Scientist: Which surface of the target does this binder cover? The target is acyl carrier protein from Henriciella sp., and the design is a 91-residue minibinder.

Target sequence: MIGNQENTAEQDSSTVTSLEIGVQIKQFVLERFPAFVGTSLDATTPLLEDGEIDSLGAIELVNFLEESFDIEMEDKDFVPENLETISALSELVISKLDK

Starting binder: NKEFKKKLSKKYIEKLEKKLKLIMILRRVIKKIKRKRKKKKKVDKKDVDKALKKILKLFGEPNIYELIKQIAKRYDVKLEEFIIAVVKELQ

Predicted starting complex, target first:
Amino acid sequence: MIGNQENTAEQDSSTVTSLEIGVQIKQFVLERFPAFVGTSLDATTPLLEDGEIDSLGAIELVNFLEESFDIEMEDKDFVPENLETISALSELVISKLDK
Amino acid sequence: NKEFKKKLSKKYIEKLEKKLKLIMILRRVIKKIKRKRKKKKKVDKKDVDKALKKILKLFGEPNIYELIKQIAKRYDVKLEEFIIAVVKELQ
């Protein structure tokens, strides 16, 4: 079968890596927070808005990121722009790996 | 994600910022307690009560005591020590 990835306008490797990271984060979210199962969870779904992920769950999510991707979360990272969605979390992880 | 900030109310963003600051502090305290191999210390009940009131006033989370209890149990840290350490970290 043909490799369609070479025809995707030569998306850089960081875009592919971001999607792969997002898949892993989504799997963790669905496994840990069953309320999302059967919902339309996607990369832009607000994770913290409705209390679906409580503060303990958010700590567990952050720990998952550090352990799974071998990164270190810093105090400056704890802002809504970085943590509210799977897309944001993926970009944060990528920024940590590039260092 | 500049568009993200434009779509959300200022009140909601402030609530999220407080929640994330609490999470940051709780994680920091857990790590500090886990790194120390402290012998048991007696903790004054009055100091614990004062610390709880301060945490509640600063963060306003309606279930903050239950949250702290859950975290202490989850990470195997002494509840009273955790409460005191959280307030100390806020100083």

Colleague: Binder helices 1 and 3 cover a patch of helices and loops where hydrophobic side chains lie among acidic ones. All the complexes are computed models, so both structures and binding outcomes are predicted rather than measured.

Scientist: What happens with K19→E in the binder's helix 1 and I71→M in helix 3?

Colleague: Predicted binding is essentially unchanged, so the starting design stays. Glutamate loses the lysine's hydrogen bond to the backbone of target I53, while methionine still lies against target I59. The binder also shifts, taking its L26 and R27 off I59 and breaking the salt bridge from its K31 to target E66.

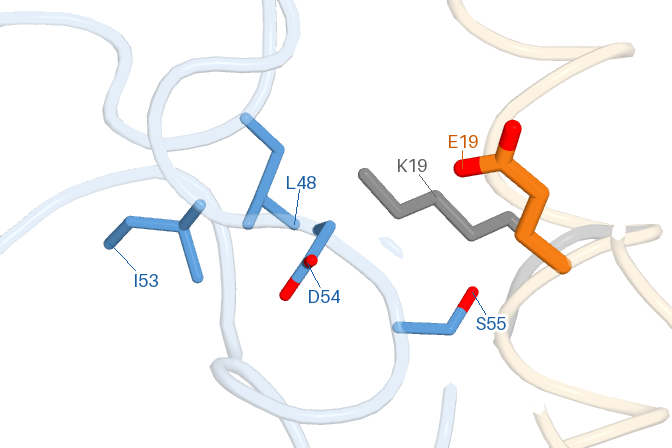
K19→E is shown near target L48, I53, D54 and S55, with the old side chain gray, the new one orange and target residues blue. The close-ups each come from a single predicted structure, whose polar contacts are dashed; only those that persist from model to model count as bonds in the text.

Scientist: And K31→Y, further along helix 1?

Colleague: It is predicted to be neutral and is not kept. Tyrosine gives up the salt bridge to target E66 and finds no lasting partner, which suggests that this charge pair contributes little.

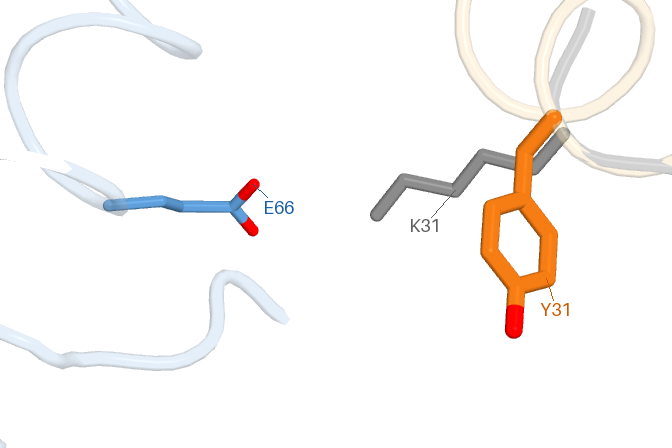
K31→Y is shown beside target E66.

Scientist: How about Y12→E with L16→M, earlier in that helix?

Colleague: The mutant ranks about level with the starting design, which stays. Glutamate loses the tyrosine's packing on target E49 and its hydrogen bonds to the E49 backbone and E84. Methionine, hydrophobic like leucine, still covers target L48 and P80.

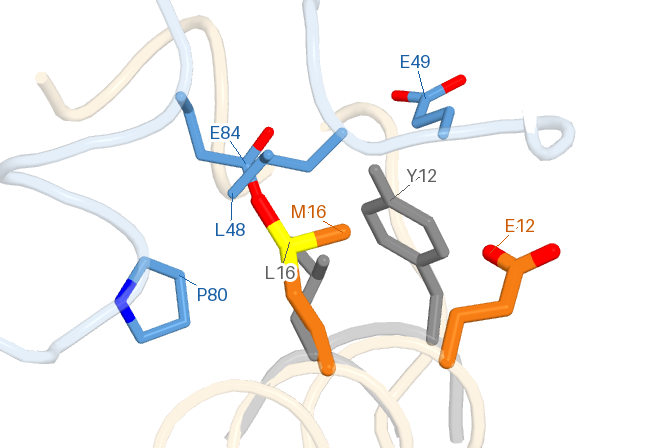
Y12→E and L16→M appear with target L48, E49, P80 and E84.

Scientist: What does I23→E do in helix 1?

Colleague: Predicted binding is improved, making this the best design so far. Isoleucine rests against target S55, A58, I59 and F78, whereas glutamate concentrates on S55 and hydrogen bonds to it. Binder Y12 also loses its bond to the target's E49 backbone, and binder L26 eases off I59. The new hydrogen bond, or relief from an awkward isoleucine fit, may outweigh those losses.

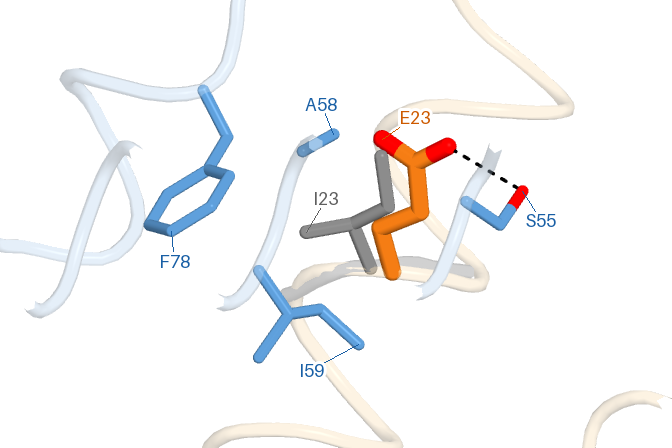
I23→E is shown among target S55, A58, I59 and F78.

Scientist: From there, what about E23→D with its neighbor M24→E?

Colleague: The pair is expected to hurt and is dropped. Aspartate preserves the hydrogen bond to target S55. Glutamate at 24 touches target D75 and F78 as methionine does, but brings a negative charge close to D75. Repulsion is a plausible cause, though the two mutations are not separated.

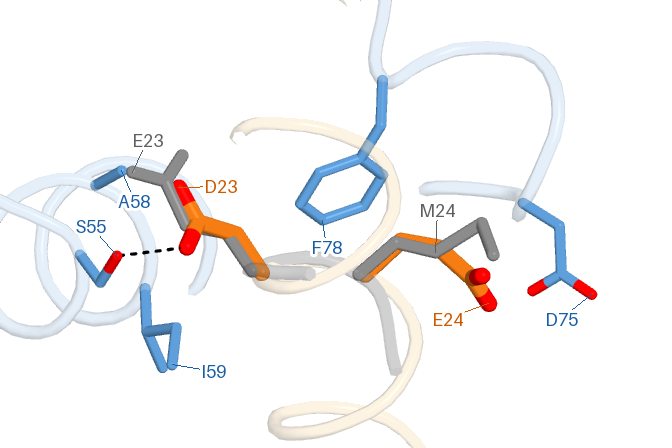
E23→D and M24→E appear with target S55, A58, I59, D75 and F78.

Scientist: And M24→F alone?

Colleague: It ranks lower, so methionine stays. The ring keeps contact with target D75 and F78 and reaches E74, but binder R28 loses its salt bridge to D75, and binder Y12 leaves target E49. A rigid ring may fit this acidic edge less easily than a flexible chain.

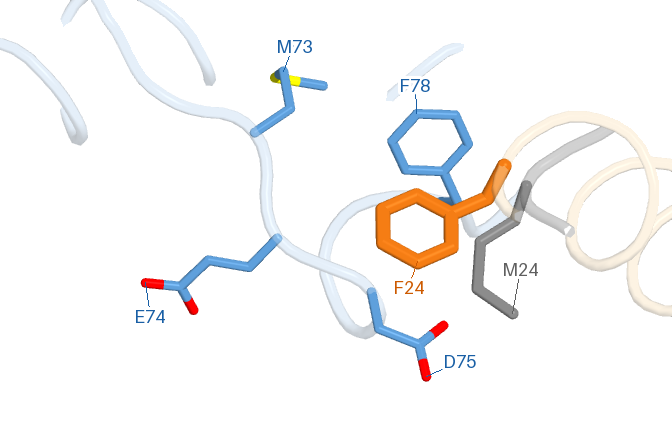
M24→F is shown near target M73, E74, D75 and F78.

Scientist: What if K19→E comes with Q70→D in helix 3?

Colleague: Predicted binding is greatly reduced, and neither is kept. Beforehand, binder K19 only grazes target I53 and S55, and binder Q70 grazes target L56. The mutant cannot be placed reliably, so its contacts are unknown. Adding acids opposite an acidic surface may be the trouble, although K19→E is tolerated in the earlier pairing.

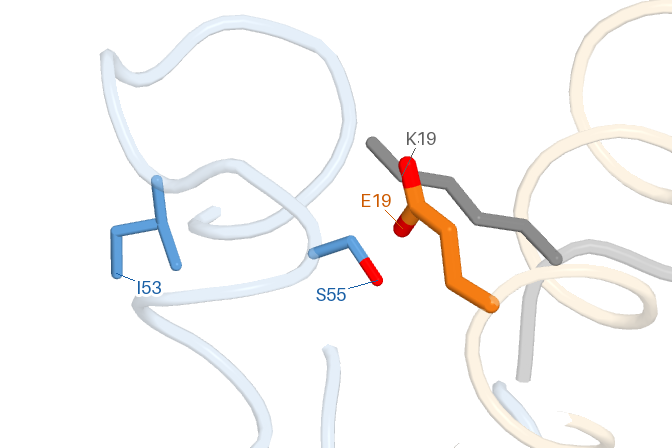
K19→E is shown with target I53 and S55.

Scientist: How does L67→R fare, also in helix 3?

Colleague: By the model, this mutant is far less likely to bind, so leucine stays. Leucine sits against target S55 and L56, and with arginine no dependable arrangement emerges. A long, charged side chain probably suits that close packing poorly, even on an acidic target.

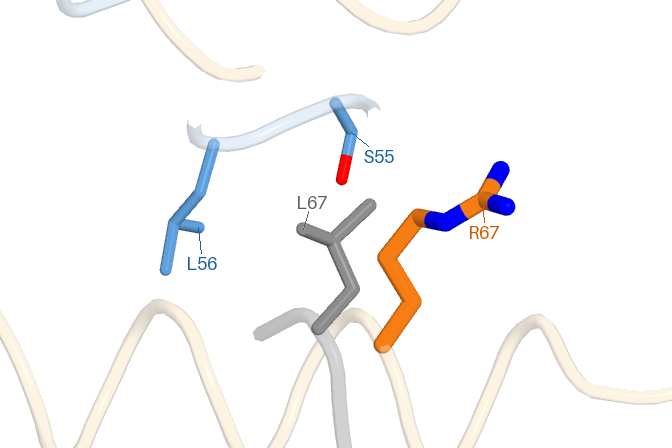
L67→R appears beside target S55 and L56.

Scientist: What about R27→K in helix 1 with R74→N in helix 3?

Colleague: They are predicted to be strongly deleterious and are dropped. Binder R27 lies on target I59 and V62, hydrogen bonds to N63 and pairs with E66. Binder R74 touches target L56 and pairs with E60. The mutant's position is uncertain, but the shorter replacements may be unable to combine packing and polar contacts as arginine does. Either could be responsible.

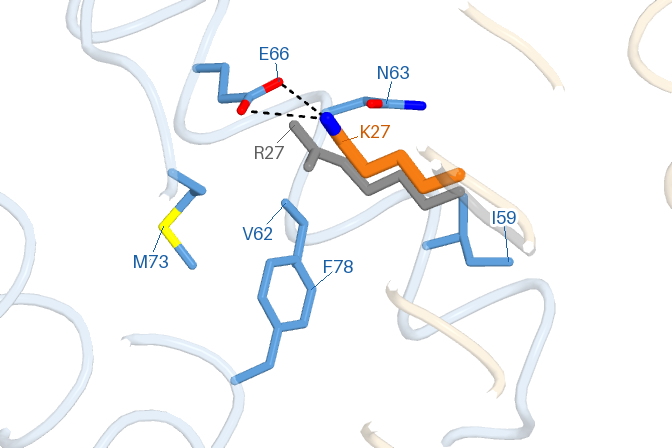
R27→K is shown with target I59, V62, N63, E66, M73 and F78.

Scientist: And I68→L with Q70→K, both in helix 3?

Colleague: This pair is expected to help, and both join E23 in the best design so far. Where glutamine only brushes target L56, lysine packs against it and forms a salt bridge with target D54. Binder I71 also gains contact with L56. Position 68 has no stable target contact before or after, so lysine offers the more visible explanation, but an indirect effect of leucine remains possible.

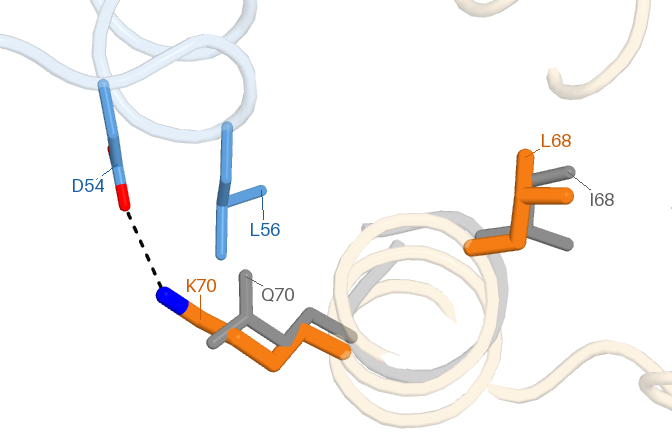
Q70→K and I68→L appear with target D54 and L56.

Scientist: What does M24→F do on this new background?

Colleague: Predicted binding is again reduced, and methionine stays. The ring adds target E74 to the contacts with D75 and F78, this time with no losses elsewhere. The contacts don't explain the drop, and the earlier broken salt bridge cannot be the general reason.

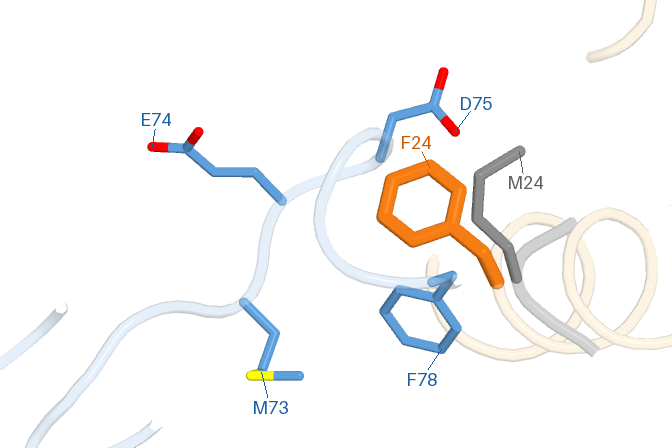
M24→F is drawn beside target M73, E74, D75 and F78.

Scientist: How about M24→L with L26→K, nearby in helix 1?

Colleague: That mutant ranks far lower and is set aside. It replaces the methionine lying on target D75 and F78 and a leucine skimming target I59, and the resulting complex is too uncertain to read. Branching at 24 or a charge beside hydrophobic I59 could each be unfavorable.

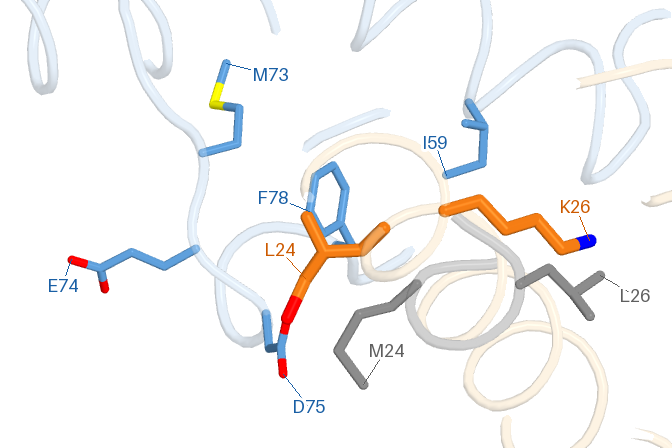
M24→L and L26→K are shown with target I59, M73, E74, D75 and F78.

Scientist: And L20→N with R27→K, along the same helix?

Colleague: They are expected to hurt badly, so neither is carried forward. Binder L20 normally nestles among target F78, V79, P80 and L83, a hydrophobic cluster likely to suit polar asparagine poorly. But the mutant has no trustworthy placement, and it also replaces the arginine that reaches target N63 and E66, so the blame cannot be divided.

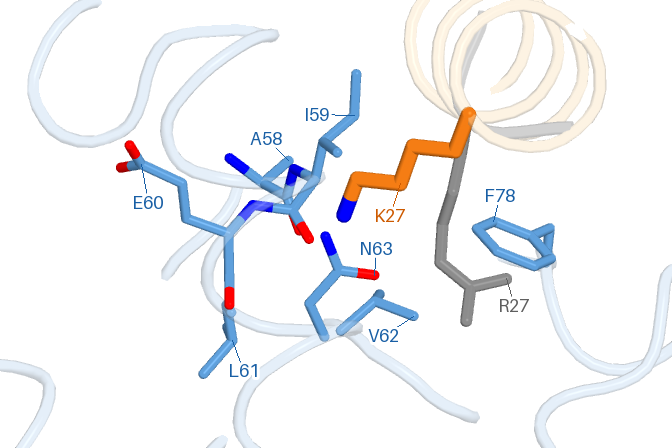
R27→K is shown with the mutant overlaid on the earlier design's pose, near target residues including I59, V62, N63 and F78.

Scientist: What happens with N1→S at the binder's tip and E23→V?

Colleague: The combination is predicted to be beneficial and becomes the best design so far. Position 1 makes no steady target contact either way. Valine gives up the hydrogen bond to target S55, keeps packing on S55 and A58, and adds I59 and F78. Binder K19 gains a hydrogen bond to the target's I53 backbone and contact with D54, while binder R27 reaches F78. Valine touches the same residues as the original isoleucine, so its smaller size may fit better, though its effect is not isolated.

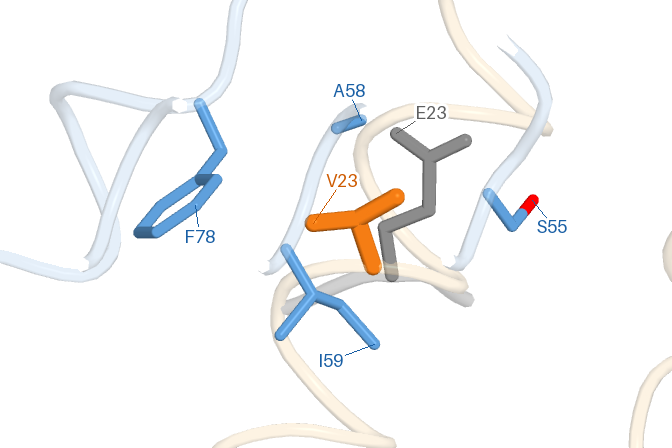
E23→V appears among target S55, A58, I59 and F78.

Scientist: What about L20→W with R27→N?

Colleague: Predicted binding is sharply reduced, and both are dropped. Tryptophan retains leucine's contacts with target L48, F78, P80 and L83, trading V79 for A58. Asparagine hardly reaches the target, losing arginine's packing, its hydrogen bond to N63 and its salt bridge to E66. Those losses could explain the result, as could the bulk of tryptophan.

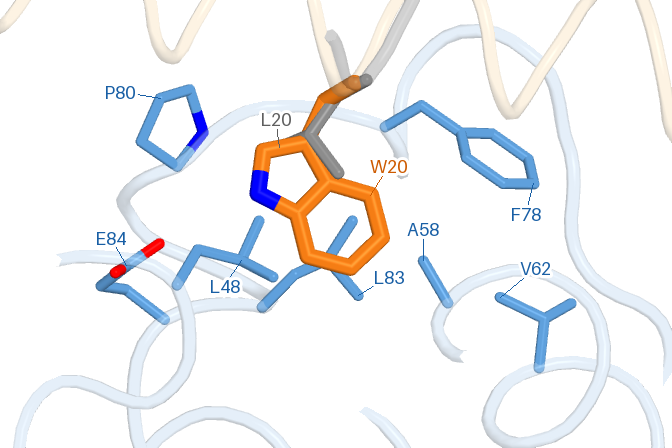
L20→W is shown near target residues including L48, A58, F78, P80 and L83.

Scientist: And L26→V with R74→Y?

Colleague: Together they are predicted to be neutral and are not adopted. Valine still touches target I59. Tyrosine loses the salt bridge to target E60, but lies against L56 and E60 and hydrogen bonds to N63. Binder R27 loses its own bond to N63 and its packing on I59, so gains and losses may cancel.

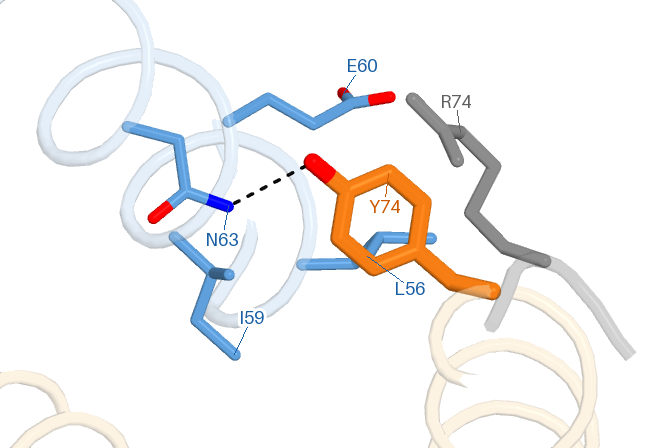
R74→Y appears with target L56, I59, E60 and N63.

Scientist: How does Y12→E fare with K19→F?

Colleague: By the model, the mutant is about as likely to bind, so the best design so far stands. Position 12 loses target E49, which binder L8 and L16 now touch. Phenylalanine cannot make lysine's hydrogen bonds to the target backbone at L48 and I53, but it spreads across D54, S55 and A58, perhaps compensating through packing.

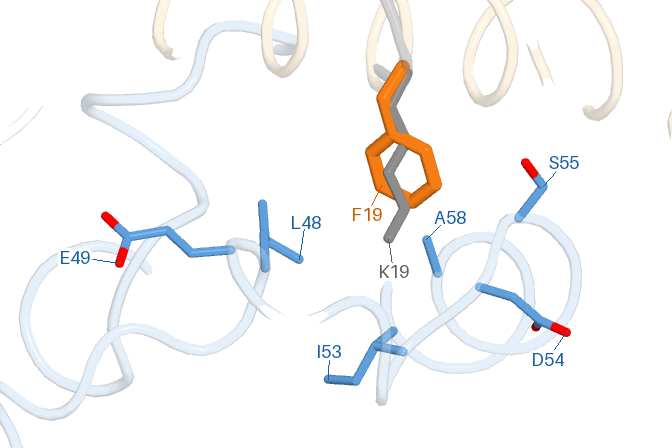
K19→F is shown with target L48, E49, I53, D54, S55 and A58.

Scientist: Which design is best overall?

Colleague: The one carrying N1→S, I23→V, I68→L and Q70→K, whose predicted binding is greatly improved over the start, with a confidently modeled interface.

Final binder: SKEFKKKLSKKYIEKLEKKLKLVMILRRVIKKIKRKRKKKKKVDKKDVDKALKKILKLFGEPNIYELLKKIAKRYDVKLEEFIIAVVKELQ

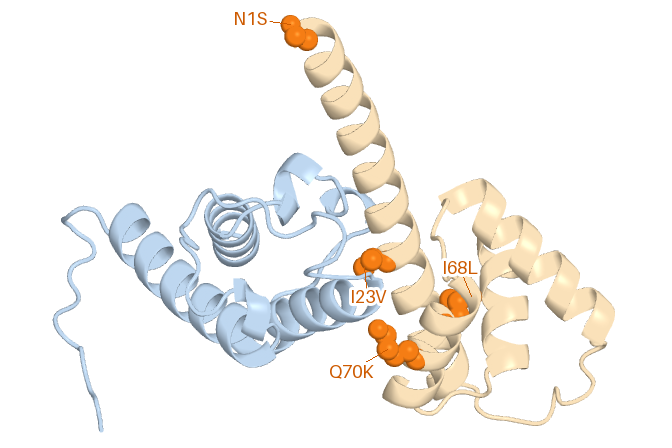
The whole final complex shows the target in pale blue and the binder in pale orange, with side chains that differ from the start as orange spheres.

Scientist: So what does this target want from a binder?

Colleague: The predictions favor a hydrophobic center on binder helix 1: leucine at 20 against target L48, F78, V79, P80 and L83, compact valine at 23 against A58 and I59, and flexible methionine at 24 beside D75 and F78. Glutamate at 23, bonding to target S55, also outranks isoleucine. On helix 3, leucine is preferred to arginine at 67.

Around that center, they favor long basic side chains that both pack and reach an acid: binder R27 toward target E66, and binder K70 toward target D54. Binder positions 12, 19, 31 and 74 appear more tolerant.

They disfavor phenylalanine at 24 and arginine at 67 even as single mutations. Mutants that replace L20 or R27, put an acid at 24 or 70, or put lysine at 26 also rank lower, though that evidence, like the support for V23 and K70, comes from paired mutations.